The target was a PriCT-2 domain-containing protein from Paenibacillaceae.

Target sequence (residues cited without a prefix): MRSLWKHRFDIVALLAYIDPAYLTYQEWLNVGMALKYEGYTASDWDEWSKRDMARYHPGECFKKWTTFEGTGGKPITGATITQMAKDNGWLPRSGTEDRELGLGR

Starting antibody Fv (heavy chain H: and light chain L:, each numbered sequentially): VH: EVQLVESGGGLVQPGRSLKLSCLASGSSISDTWLKWIRQAPGKGLEWVASISPDGDDIYYADTVKGRFTISRDNARNTLYLQMTSLRSEDTALYYCAAIDYTASGSAKYFWGPGTVVTVSS VL: EIVLTQSPTTMAASPGEKVTLNCLASSSDGYFTWYQQKSGASPKLWIYGTSNLASGVPNRFSGSGSGTSYSLAISSMEAEDVATYYCLHRDEDDKQTFGAGTKLELK

Folding the sequences together gives this model.
């Protein structure tokens, strides 16, 4: 398996830039849908959701996850999470780190 | 800040029906779970029902399941509790409650003053 | 079905005294919260997620616990702390159970 590629593009790491306490309910659902679309788990969504300690409901993520069948039109993808992270100060790594990883010098 | 005001309580005979409303003002409640909590005279708090922001997840206490229906109308900023087959043990002050974040980002739980339901022959 | 046992049922404390209120759960699963209710008033969220103080709660309050044993503590009693305190458990199906409450009075 290509675990190096998954680690390099780990959308879950971007959640560190996104505080669920400042999201609307629909934005919070969009994160869950994006995680499911990209092949992550309900546990990944639940663990991040715990940062909204005042609104957090045990079991909610797992129940809601089973209802995500894809939107009726355009799917919500990891691009949604990437954009949210950028809006909160995340900077995409430059090509320098990718060159170091991929050079085989 | 959100303000919650319950209405619709009253004196009713056992077996009758009553619909409670909870109107929110000051801000939208569409992004938060809403719940009904009741308190019988001289007694502690009892959770009655909860409803998710989108209305898709609904939970009831065993004591009211099958008799009470919680619903919400986000466009009207209102929560409802339809009560049927009322019993004397349903006599209580009924609160609606919501959590929201203050302007400073701190969480606060907002409660209404409650509406009194008395079930008596 | 979870049962919450709050102890003591009633407690009196002098100003400046340390106060500890206990909540014993029949099951360790779930999410624990404390509410304060003053006589004639609606309840207020006091402590959520076991140990987080709600907005406006004085720092003399703290919450702790794990497994089946949870506590609300006041490091130094003040007259304004007179109230009934309820613990609440919330399970994965959002079923919520209140304890019977502890009435804290001024000695």
């Amino acid at each position: 398996m290509r675990s190096l590629w998954k680690h390099r593009f780990d959308i879950v790491a971007l959640l560190a830039y996104i505080d669920p306490a400042y999201l609307t309910y629909q934005e919070w659902l969009n994160v869950g849908m994006a995680l499911k679309y990209e092949g992550y788990t309900a546990s990944d969504w639940d663990e991040w959701s715990k940062r909204d300690m005042a609104r957090y409901h045990p079991g909610e993520c797992f129940k809601k996850w089973t209802t995500f069948e894809g939107t009726g039109g355009k799917p919500i993808t990891g691009a949604t999470i990437t954009q949210m992270a950028k809006d909160n100060g995340w900077l995409p790594r430059s090509g320098t780190e990718d060159r170091e990883l991929g050079l085989g010098r | 800040e959100v303000q919650l005001v319950e209405s619709g309580g009253g004196l009713v005979q056992p077996g009758r029906s009553l619909k409670l409303s909870c109107l929110a003002s000051g801000s939208s409640i569409s992004d938060t779970w809403l719940k009904w909590i009741r308190q019988a005279p001289g007694k502690g708090l009892e959770w009655v029902a909860s409803i998710s922001p989108d209305g898709d997840d609904i939970y009831y206490a065993d004591t009211v399941k099958g008799r009470f229906t919680i619903s919400r109308d986000n466009a009207r900023n209102t929560l409802y509790l339809q009560m049927t087959s009322l019993r004397s043990e349903d006599t209580a002050l009924y609160y609606c409650a919501a959590i929201d974040y203050t302007a400073s980002g701190s969480a606060k739980y907002f409660w209404g003053p409650g509406t009194v339901v008395t079930v008596s022959s | 079905e979870i049962v919450l046992t709050q102890s003591p049922t009633t407690m009196a404390a002098s100003p400046g005294e340390k106060v500890t209120l206990n909540c014993l759960a029949s099951s360790s699963d779930g999410y624990f919260t404390w509410y304060q209710q003053k006589s004639g008033a609606s309840p207020k969220l006091w402590i959520y997620g076991t140990s987080n103080l709600a907005s406006g709660v004085p720092n003399r309050f703290s919450g702790s616990g794990s497994g089946t044993s949870y506590s609300l503590a006041i490091s130094s009693m003040e007259a304004e702390d007179v109230a009934t305190y309820y613990c609440l458990h919330r399970d994965e199906d959002d079923k919520q159970t209140f304890g019977a409450g502890t009435k804290l009075e001024l000695k």

All structures and binding outcomes described here were computed, not measured.

Round 1 combined H:D31S, H:I99K, H:Y101N and L:Y31R. In CDR-H1, H:Asp31 had touched Thr24 and Tyr25, hydrogen bonding to the latter's backbone. In CDR-H3, H:Ile99 had rested on Ala54, while H:Tyr101 contacted Ala21, Ala54 and Arg55 and hydrogen bonded to Asp52. In CDR-L1, L:Tyr31 had lain against Tyr56 and Pro58 and bonded to the Met53 backbone. Predicted binding was far weaker than for the starting design, which remained the incumbent, the best design so far. The variant could not be placed reliably, perhaps because much of its packing against the target's Met53–Gly59 loop had been disturbed.

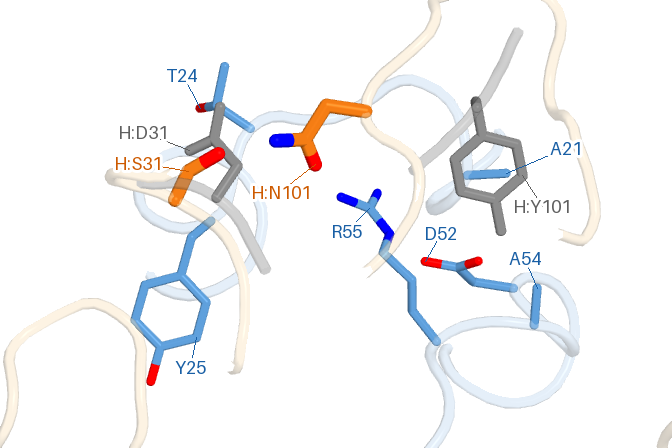
H:Y101N and H:D31S overlaid on the earlier pose near Tyr25, Asp52 and Arg55, with old side chains gray, new ones orange and target residues blue. Here and below, any dashes link polar atoms that lie close in one sampled model; some don't hold up in repeat predictions, and the text doesn't count them.

Round 2 introduced L:Y48H and L:D93P. The framework residue L:Tyr48 had covered Met53 and Ala54, and L:Asp93 in CDR-L3 had formed a salt bridge with Lys63. The pair was predicted to diminish binding, and the pose became uncertain. Histidine offers less nonpolar surface than tyrosine, while proline removes a charge and constrains the backbone, so either could have been responsible.

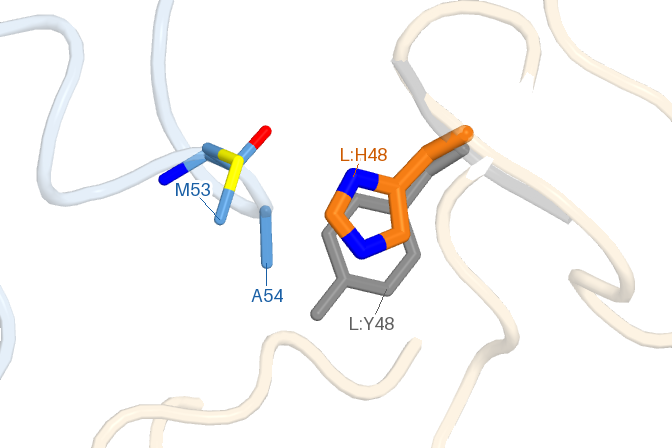
L:Y48H overlaid on the earlier pose beside Met53 and Ala54.

In round 3, L:Y48D accompanied the CDR-L3 mutations L:R90M, L:D91L and L:E92F. Besides the L:Tyr48 contacts, these involved L:Arg90, which had bonded to the Tyr56 backbone and touched His57, and L:Glu92, which had rested on Pro58. L:Asp91 had only grazed that proline. Predicted binding fell sharply, and no dependable pose emerged. Plausible costs included a charge facing a nonpolar patch and the loss of arginine's hydrogen bond donors.

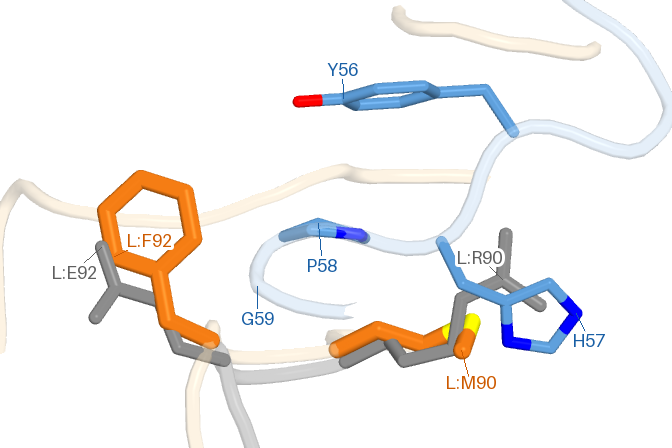
L:E92F and L:R90M overlaid on the earlier pose along Tyr56, His57 and Pro58.

Round 4 tested H:D31N, H:P53I, H:D54Y and L:D91L. All three heavy-chain residues had touched Tyr25, and H:Asp54 in CDR-H2 had also hydrogen bonded to it and paired with Lys64. L:Asp91 lay at the margin, by Pro58. Predicted binding was weaker, with the binder's position unresolved. Tyrosine could not replace the salt bridge, and two larger side chains may have crowded Tyr25.

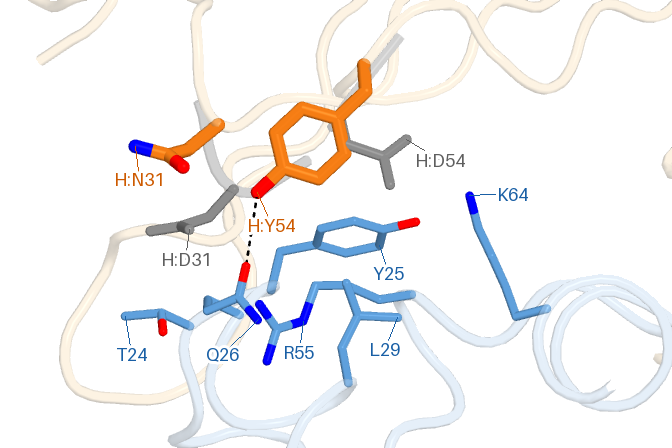
H:D54Y and H:D31N near Thr24, Tyr25 and Lys64.

Round 5 changed CDR-H2 with H:P53T and H:Y59L. The proline had sat against Tyr25, and the tyrosine had hydrogen bonded to Lys63. These mutations were predicted to boost binding greatly, and both passed into the new incumbent. H:Thr53 kept the packing and added a hydrogen bond to Tyr25, H:Leu59 made no lasting contact, and L:Asp94 reached Pro58. However, H:Asp31 and H:Asp54 lost their hydrogen bonds to Tyr25, and H:Asp31 left Thr24. This exchange of contacts did not readily explain so large a gain.

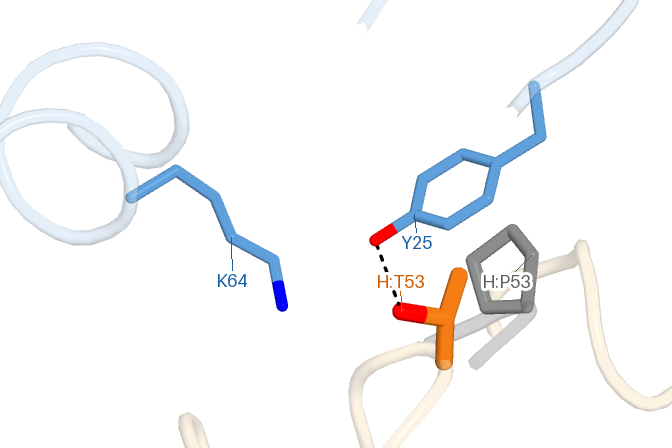
H:P53T beside Tyr25 and Lys64.

Round 6 altered CDR-H1 with H:D31L and H:W33S. H:Asp31 still touched Tyr25, while H:Trp33 lay against His57 and Glu60 and donated a hydrogen bond to the glutamate. Predicted binding was much weaker than the incumbent's, and the complex could not be modelled with confidence. Serine was probably too short to fill the ring's space or reach Glu60, although the leucine may have contributed.

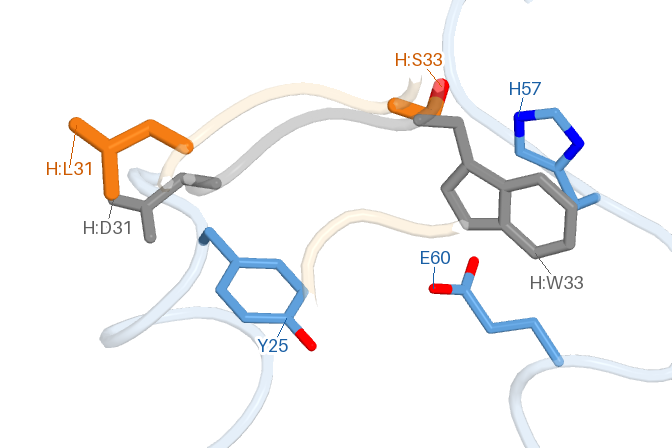
H:W33S and H:D31L overlaid on the earlier pose near Tyr25, His57 and Glu60.

Round 7 brought together H:T53D, H:Y101G, L:Y31G and L:D91Q. H:Thr53 had bonded to Tyr25, H:Tyr101 had spanned Ala21, Asp52, Ala54 and Arg55, and L:Tyr31 had covered Tyr56 and Pro58, which L:Asp91 only brushed at the proline. The set was predicted to diminish binding severely and gave no trustworthy pose. Two glycines in place of rings likely removed packing surface and loosened the loops.

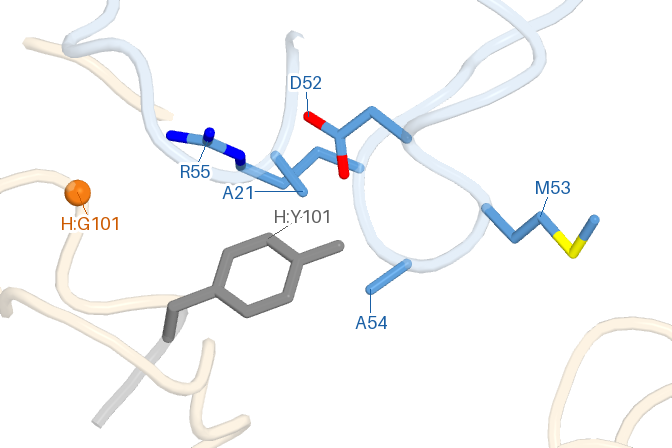
H:Y101G overlaid on the earlier pose near Ala21, Asp52 and Arg55.

Round 8 paired H:W33N with H:Y101M, replacing the rings that had hydrogen bonded to Glu60 and Asp52, respectively. Predicted binding was far weaker, and the placement was again unreliable. Asparagine lacks tryptophan's reach and methionine lacks a good hydrogen bond donor, so both polar links may have been lost.

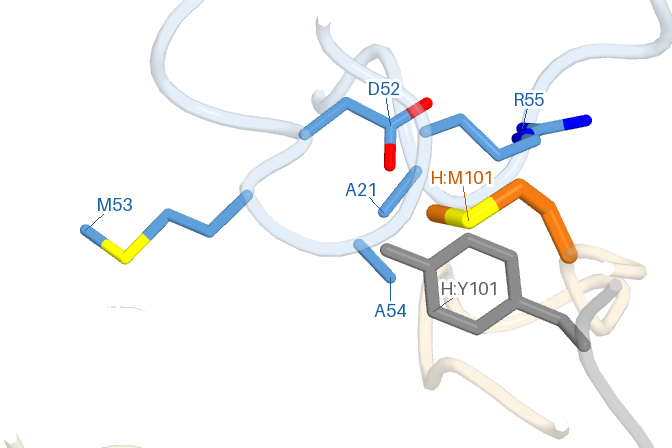
H:Y101M overlaid on the earlier pose near Asp52, Ala54 and Arg55.

The mutations in round 9 were L:Y48N and L:N52I. L:Tyr48 had covered Met53 and Ala54, whereas L:Asn52 in CDR-L2 had scarcely reached Met53. Predicted binding declined. L:Asn48 retained only Ala54, L:Ile52 remained peripheral, and H:Tyr101 stopped packing against Asp52 and Ala54. The isoleucine apparently could not make up for the lost cover over the methionine.

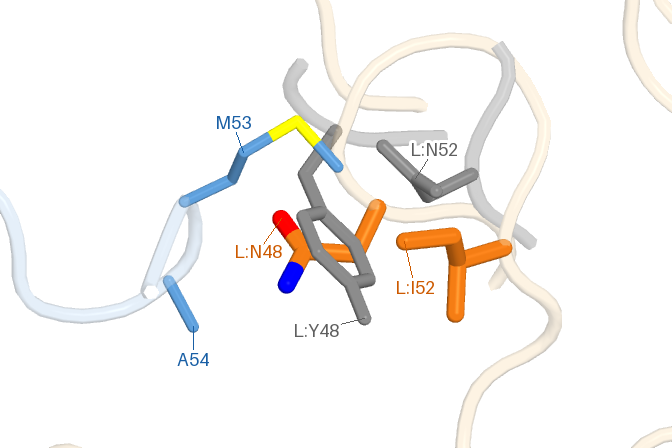
L:Y48N and L:N52I beside Met53 and Ala54.

Round 10 made H:D57G and L:Y48R. In the incumbent, H:Asp57 of CDR-H2 formed a salt bridge with Lys63, and L:Tyr48 lay on Met53 and Ala54. A large loss of binding was predicted, with no well-defined pose. Removing an acid opposite a lysine and putting a charge against nonpolar side chains were both plausible causes.

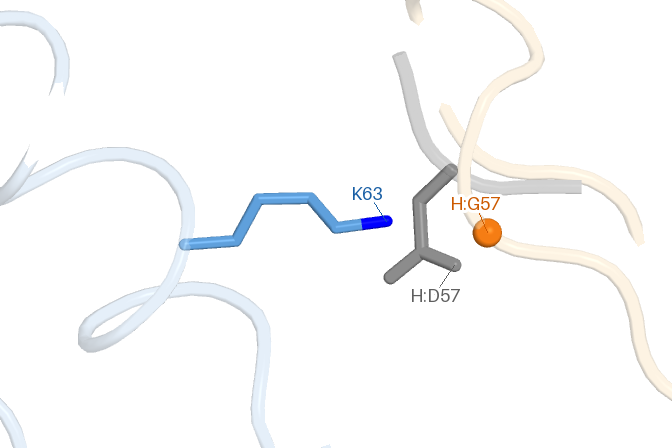
H:D57G opposite Lys63.

Round 11 combined H:W33Y, H:T53P, H:Y101L and L:E92S. H:Trp33 had engaged His57 and Glu60, H:Thr53 had bonded to Tyr25, H:Tyr101 had stretched from Ala21 to Asp52 and Arg55, and L:Glu92 had just skimmed Pro58. Together they were predicted to diminish binding. H:Tyr33 preserved the tryptophan's contacts and added Tyr25, and L:Ser92 formed a backbone hydrogen bond with Gly59. With proline restored, the H:Thr53 bond disappeared, but H:Asp31 and H:Asp54 regained theirs to Tyr25. H:Leu101, however, touched only Arg55, and L:Asp94 lost a bond to His57. The reduced contact at H:101 was a likely, though unisolated, cause.

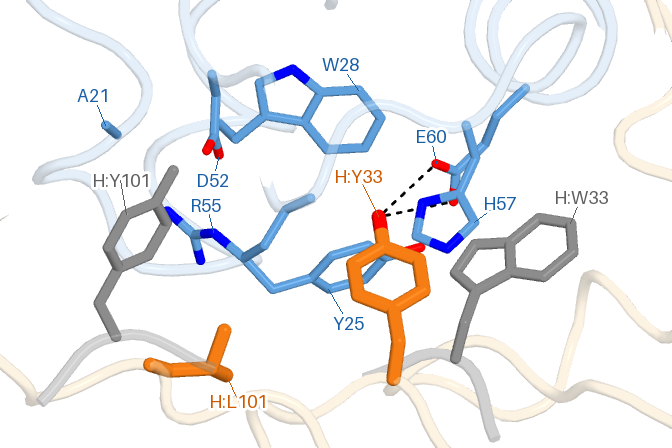
H:Y101L and H:W33Y near Tyr25, Arg55, His57 and Glu60.

Round 12 introduced H:I99Y and L:G49V. H:Ile99 had rested on Ala54, and L:Gly49 in CDR-L2 had made marginal contact with Met53. Predicted binding was much weaker. H:Tyr99 did add Arg55, and L:Val49 pressed against Met53, but H:Tyr101 lost its Asp52 hydrogen bond and its packing on Asp52 and Ala54. The added bulk seemed to displace a useful neighbour, showing how new contacts can come at the expense of existing ones.

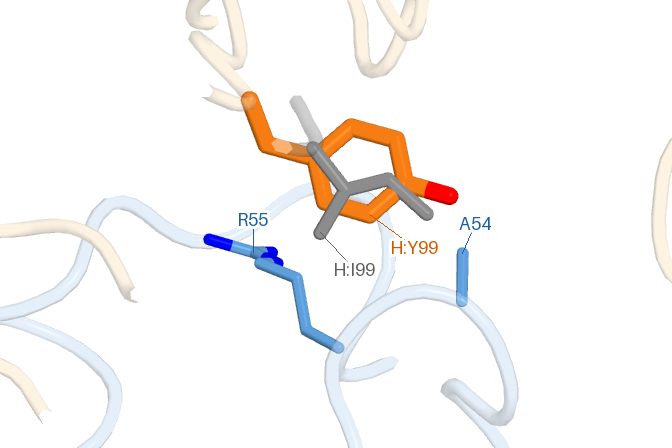
H:I99Y beside Ala54 and Arg55.

Round 13 tested H:T53P with H:Y109E. The threonine had packed against Tyr25 and hydrogen bonded to it, while H:Tyr109 in CDR-H3 had no persistent target contact. Predicted binding was stronger, and this variant became the incumbent. H:Pro53 packed against Tyr25, and the H:Asp31 and H:Asp54 hydrogen bonds returned, along with the Thr24 contact. The same recovery in round 11 suggested that proline positioned these neighbours. H:Glu109 stayed clear of the target, so any contribution from it was presumably indirect.

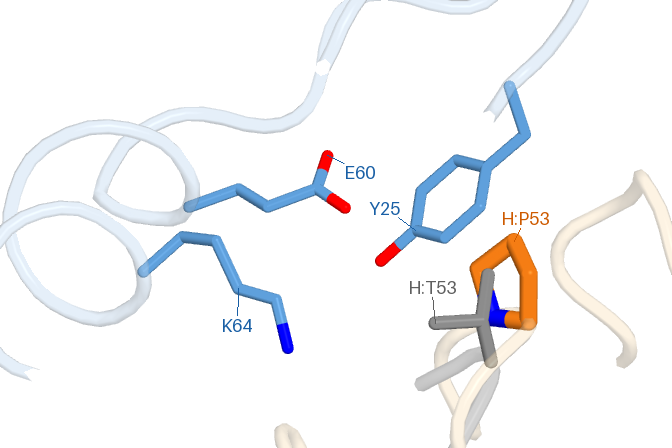
H:T53P near Tyr25, Glu60 and Lys64.

Round 14 comprised H:W33Y, H:L59Y, H:Y101R and L:D94L. H:Trp33 had contacted His57 and Glu60, and H:Leu59 had made no stable contact. H:Tyr101 had touched Ala21 and Arg55 and bonded to Asp52 and the Ala54 backbone, while L:Asp94 had bonded to His57 and touched Pro58. The combination was predicted to boost binding, and all four mutations were carried forward.

H:Tyr33 kept the Glu60 bond and packed against Tyr25 and Arg55. H:Arg101 lay along Tyr22, Leu23 and Thr24, bonding to the Tyr22 backbone, and its neighbour H:Thr102 gained a backbone bond with Ala21. H:Tyr59 reached Lys63, and L:Leu94 nestled among His57, Gly59, Glu60 and Lys63. H:Asp57 paired with Lys64 as H:Asp56 released it, and H:Asp54 lost its Tyr25 bond. The new hold on Ala21–Thr24 and the leucine's broad packing may have outweighed the losses, but no single mutation could be credited.

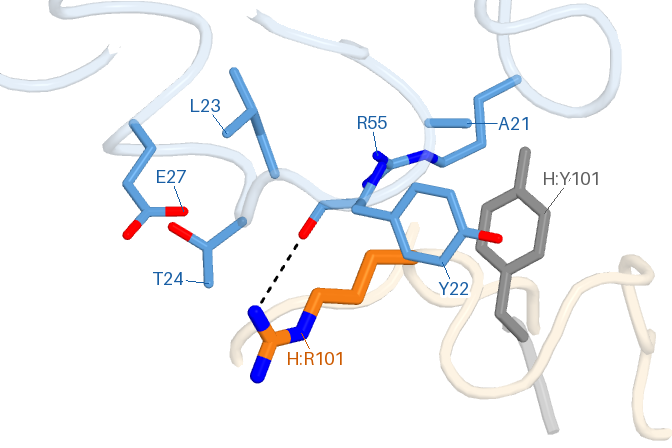
H:Y101R near Ala21, Tyr22, Leu23 and Thr24, with the old binder overlaid on the new pose.

Round 15 paired H:P53I with L:R90Q. H:Pro53 had sat against Tyr25, and L:Arg90 now bonded to the Ala54 backbone and touched His57. Predicted binding dropped steeply, leaving the pose in doubt. Isoleucine may have reshaped CDR-H2, and glutamine may have been too short to reach the target's backbone.

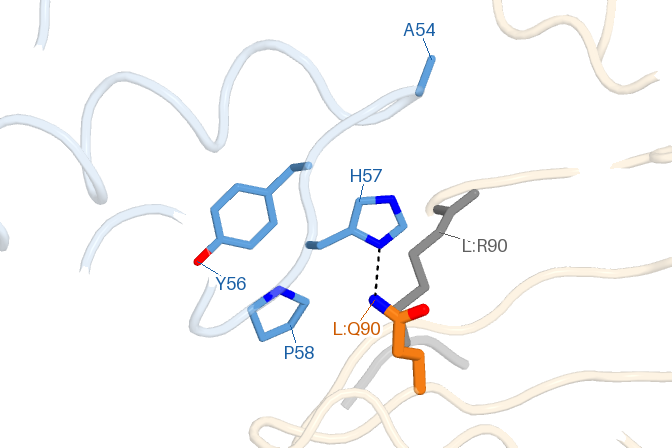
L:R90Q near Ala54, Tyr56, His57 and Pro58.

Round 16 made H:Y59F, H:R101L, L:R90Q and L:L94H. H:Tyr59 had touched Lys63, the two arginines had bonded to the backbones of Tyr22 and Ala54, and L:Leu94 had packed against His57, Gly59, Glu60 and Lys63. These mutations were predicted to diminish binding greatly. H:Phe59 hardly reached Lys63, H:Leu101 touched only Arg55, and L:His94 kept only His57. L:Gln90 bonded to His57 instead of Ala54, and H:Thr102 lost Ala21. Scattered new contacts apparently could not replace the backbone bonds and broad packing.

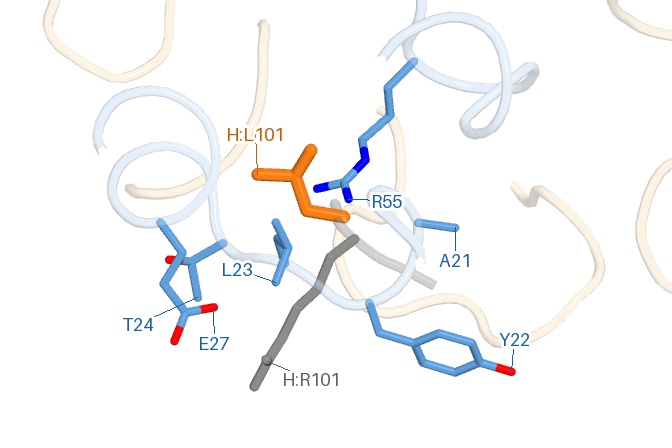
H:R101L near Tyr22, Leu23, Thr24 and Arg55.

Round 17 combined H:Y33I, H:P53G, L:Y31I and L:Y48R. H:Tyr33 had bonded to Glu60 and touched Arg55, and both it and H:Pro53 had packed against Tyr25. L:Tyr31 had contacted Lys50, Met53 and Tyr56, bonding to the Lys50 backbone, and L:Tyr48 had covered Met53 and Ala54. Predicted binding was far weaker, and no convincing pose was found. Losing three aromatic rings and a rigid proline probably undermined both chains' contacts.

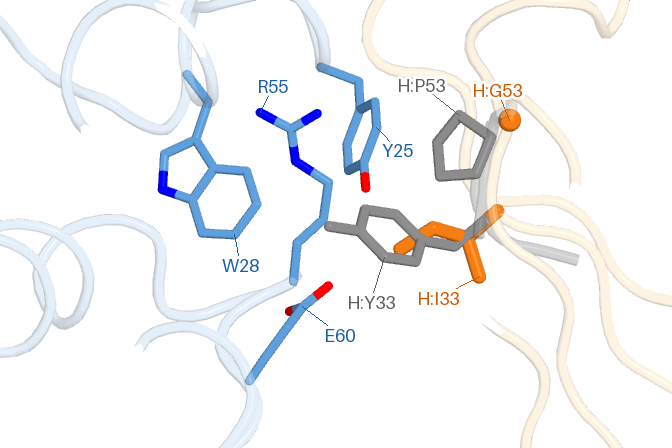
H:Y33I and H:P53G overlaid on the earlier pose near Tyr25, Arg55 and Glu60.

The best design was therefore that of round 14: VH: EVQLVESGGGLVQPGRSLKLSCLASGSSISDTYLKWIRQAPGKGLEWVASISPDGDDIYYADTVKGRFTISRDNARNTLYLQMTSLRSEDTALYYCAAIDRTASGSAKEFWGPGTVVTVSS VL: EIVLTQSPTTMAASPGEKVTLNCLASSSDGYFTWYQQKSGASPKLWIYGTSNLASGVPNRFSGSGSGTSYSLAISSMEAEDVATYYCLHRDEDLKQTFGAGTKLELK

It differed from the start by H:W33Y, H:Y101R, H:Y109E and L:D94L, both round 5 mutations having been reversed. Its predicted binding was far stronger than the starting design's, and its interface was modelled with confidence.

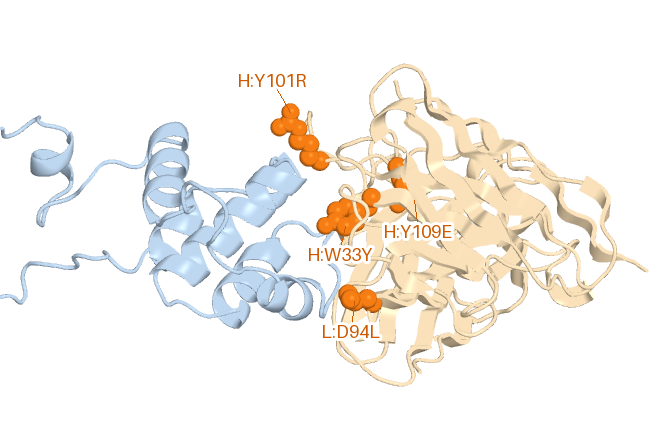
The final complex, with the target pale blue, the binder pale orange and side chains that differ from the start as orange spheres.

Although every round changed several residues, leaving individual preferences as inferences, the predictions favored a consistent pattern. Around Tyr25 and Glu60, they favored an aromatic hydrogen bond donor at H:33, either tyrosine or tryptophan, and a compact proline or threonine at H:53, with H:Asp31 nearby. Lys63 and Lys64 suited acids at H:54 and H:57. At H:101, they favored a long side chain able to hydrogen bond, with arginine reaching the Tyr22 backbone in the best design.

Along the Met53–Gly59 loop, the predictions favored tyrosines at L:31 and L:48, isoleucine at H:99 and arginine at L:90 to engage the backbone, with leucine at L:94 packing where the loop met the next helix. They disfavored small or purely aliphatic replacements for the contacting rings at H:33, H:101 and L:31, polar or charged replacements for L:Tyr48, removal of L:Arg90, and extra bulk at H:99 and L:49 beside Met53 and Ala54.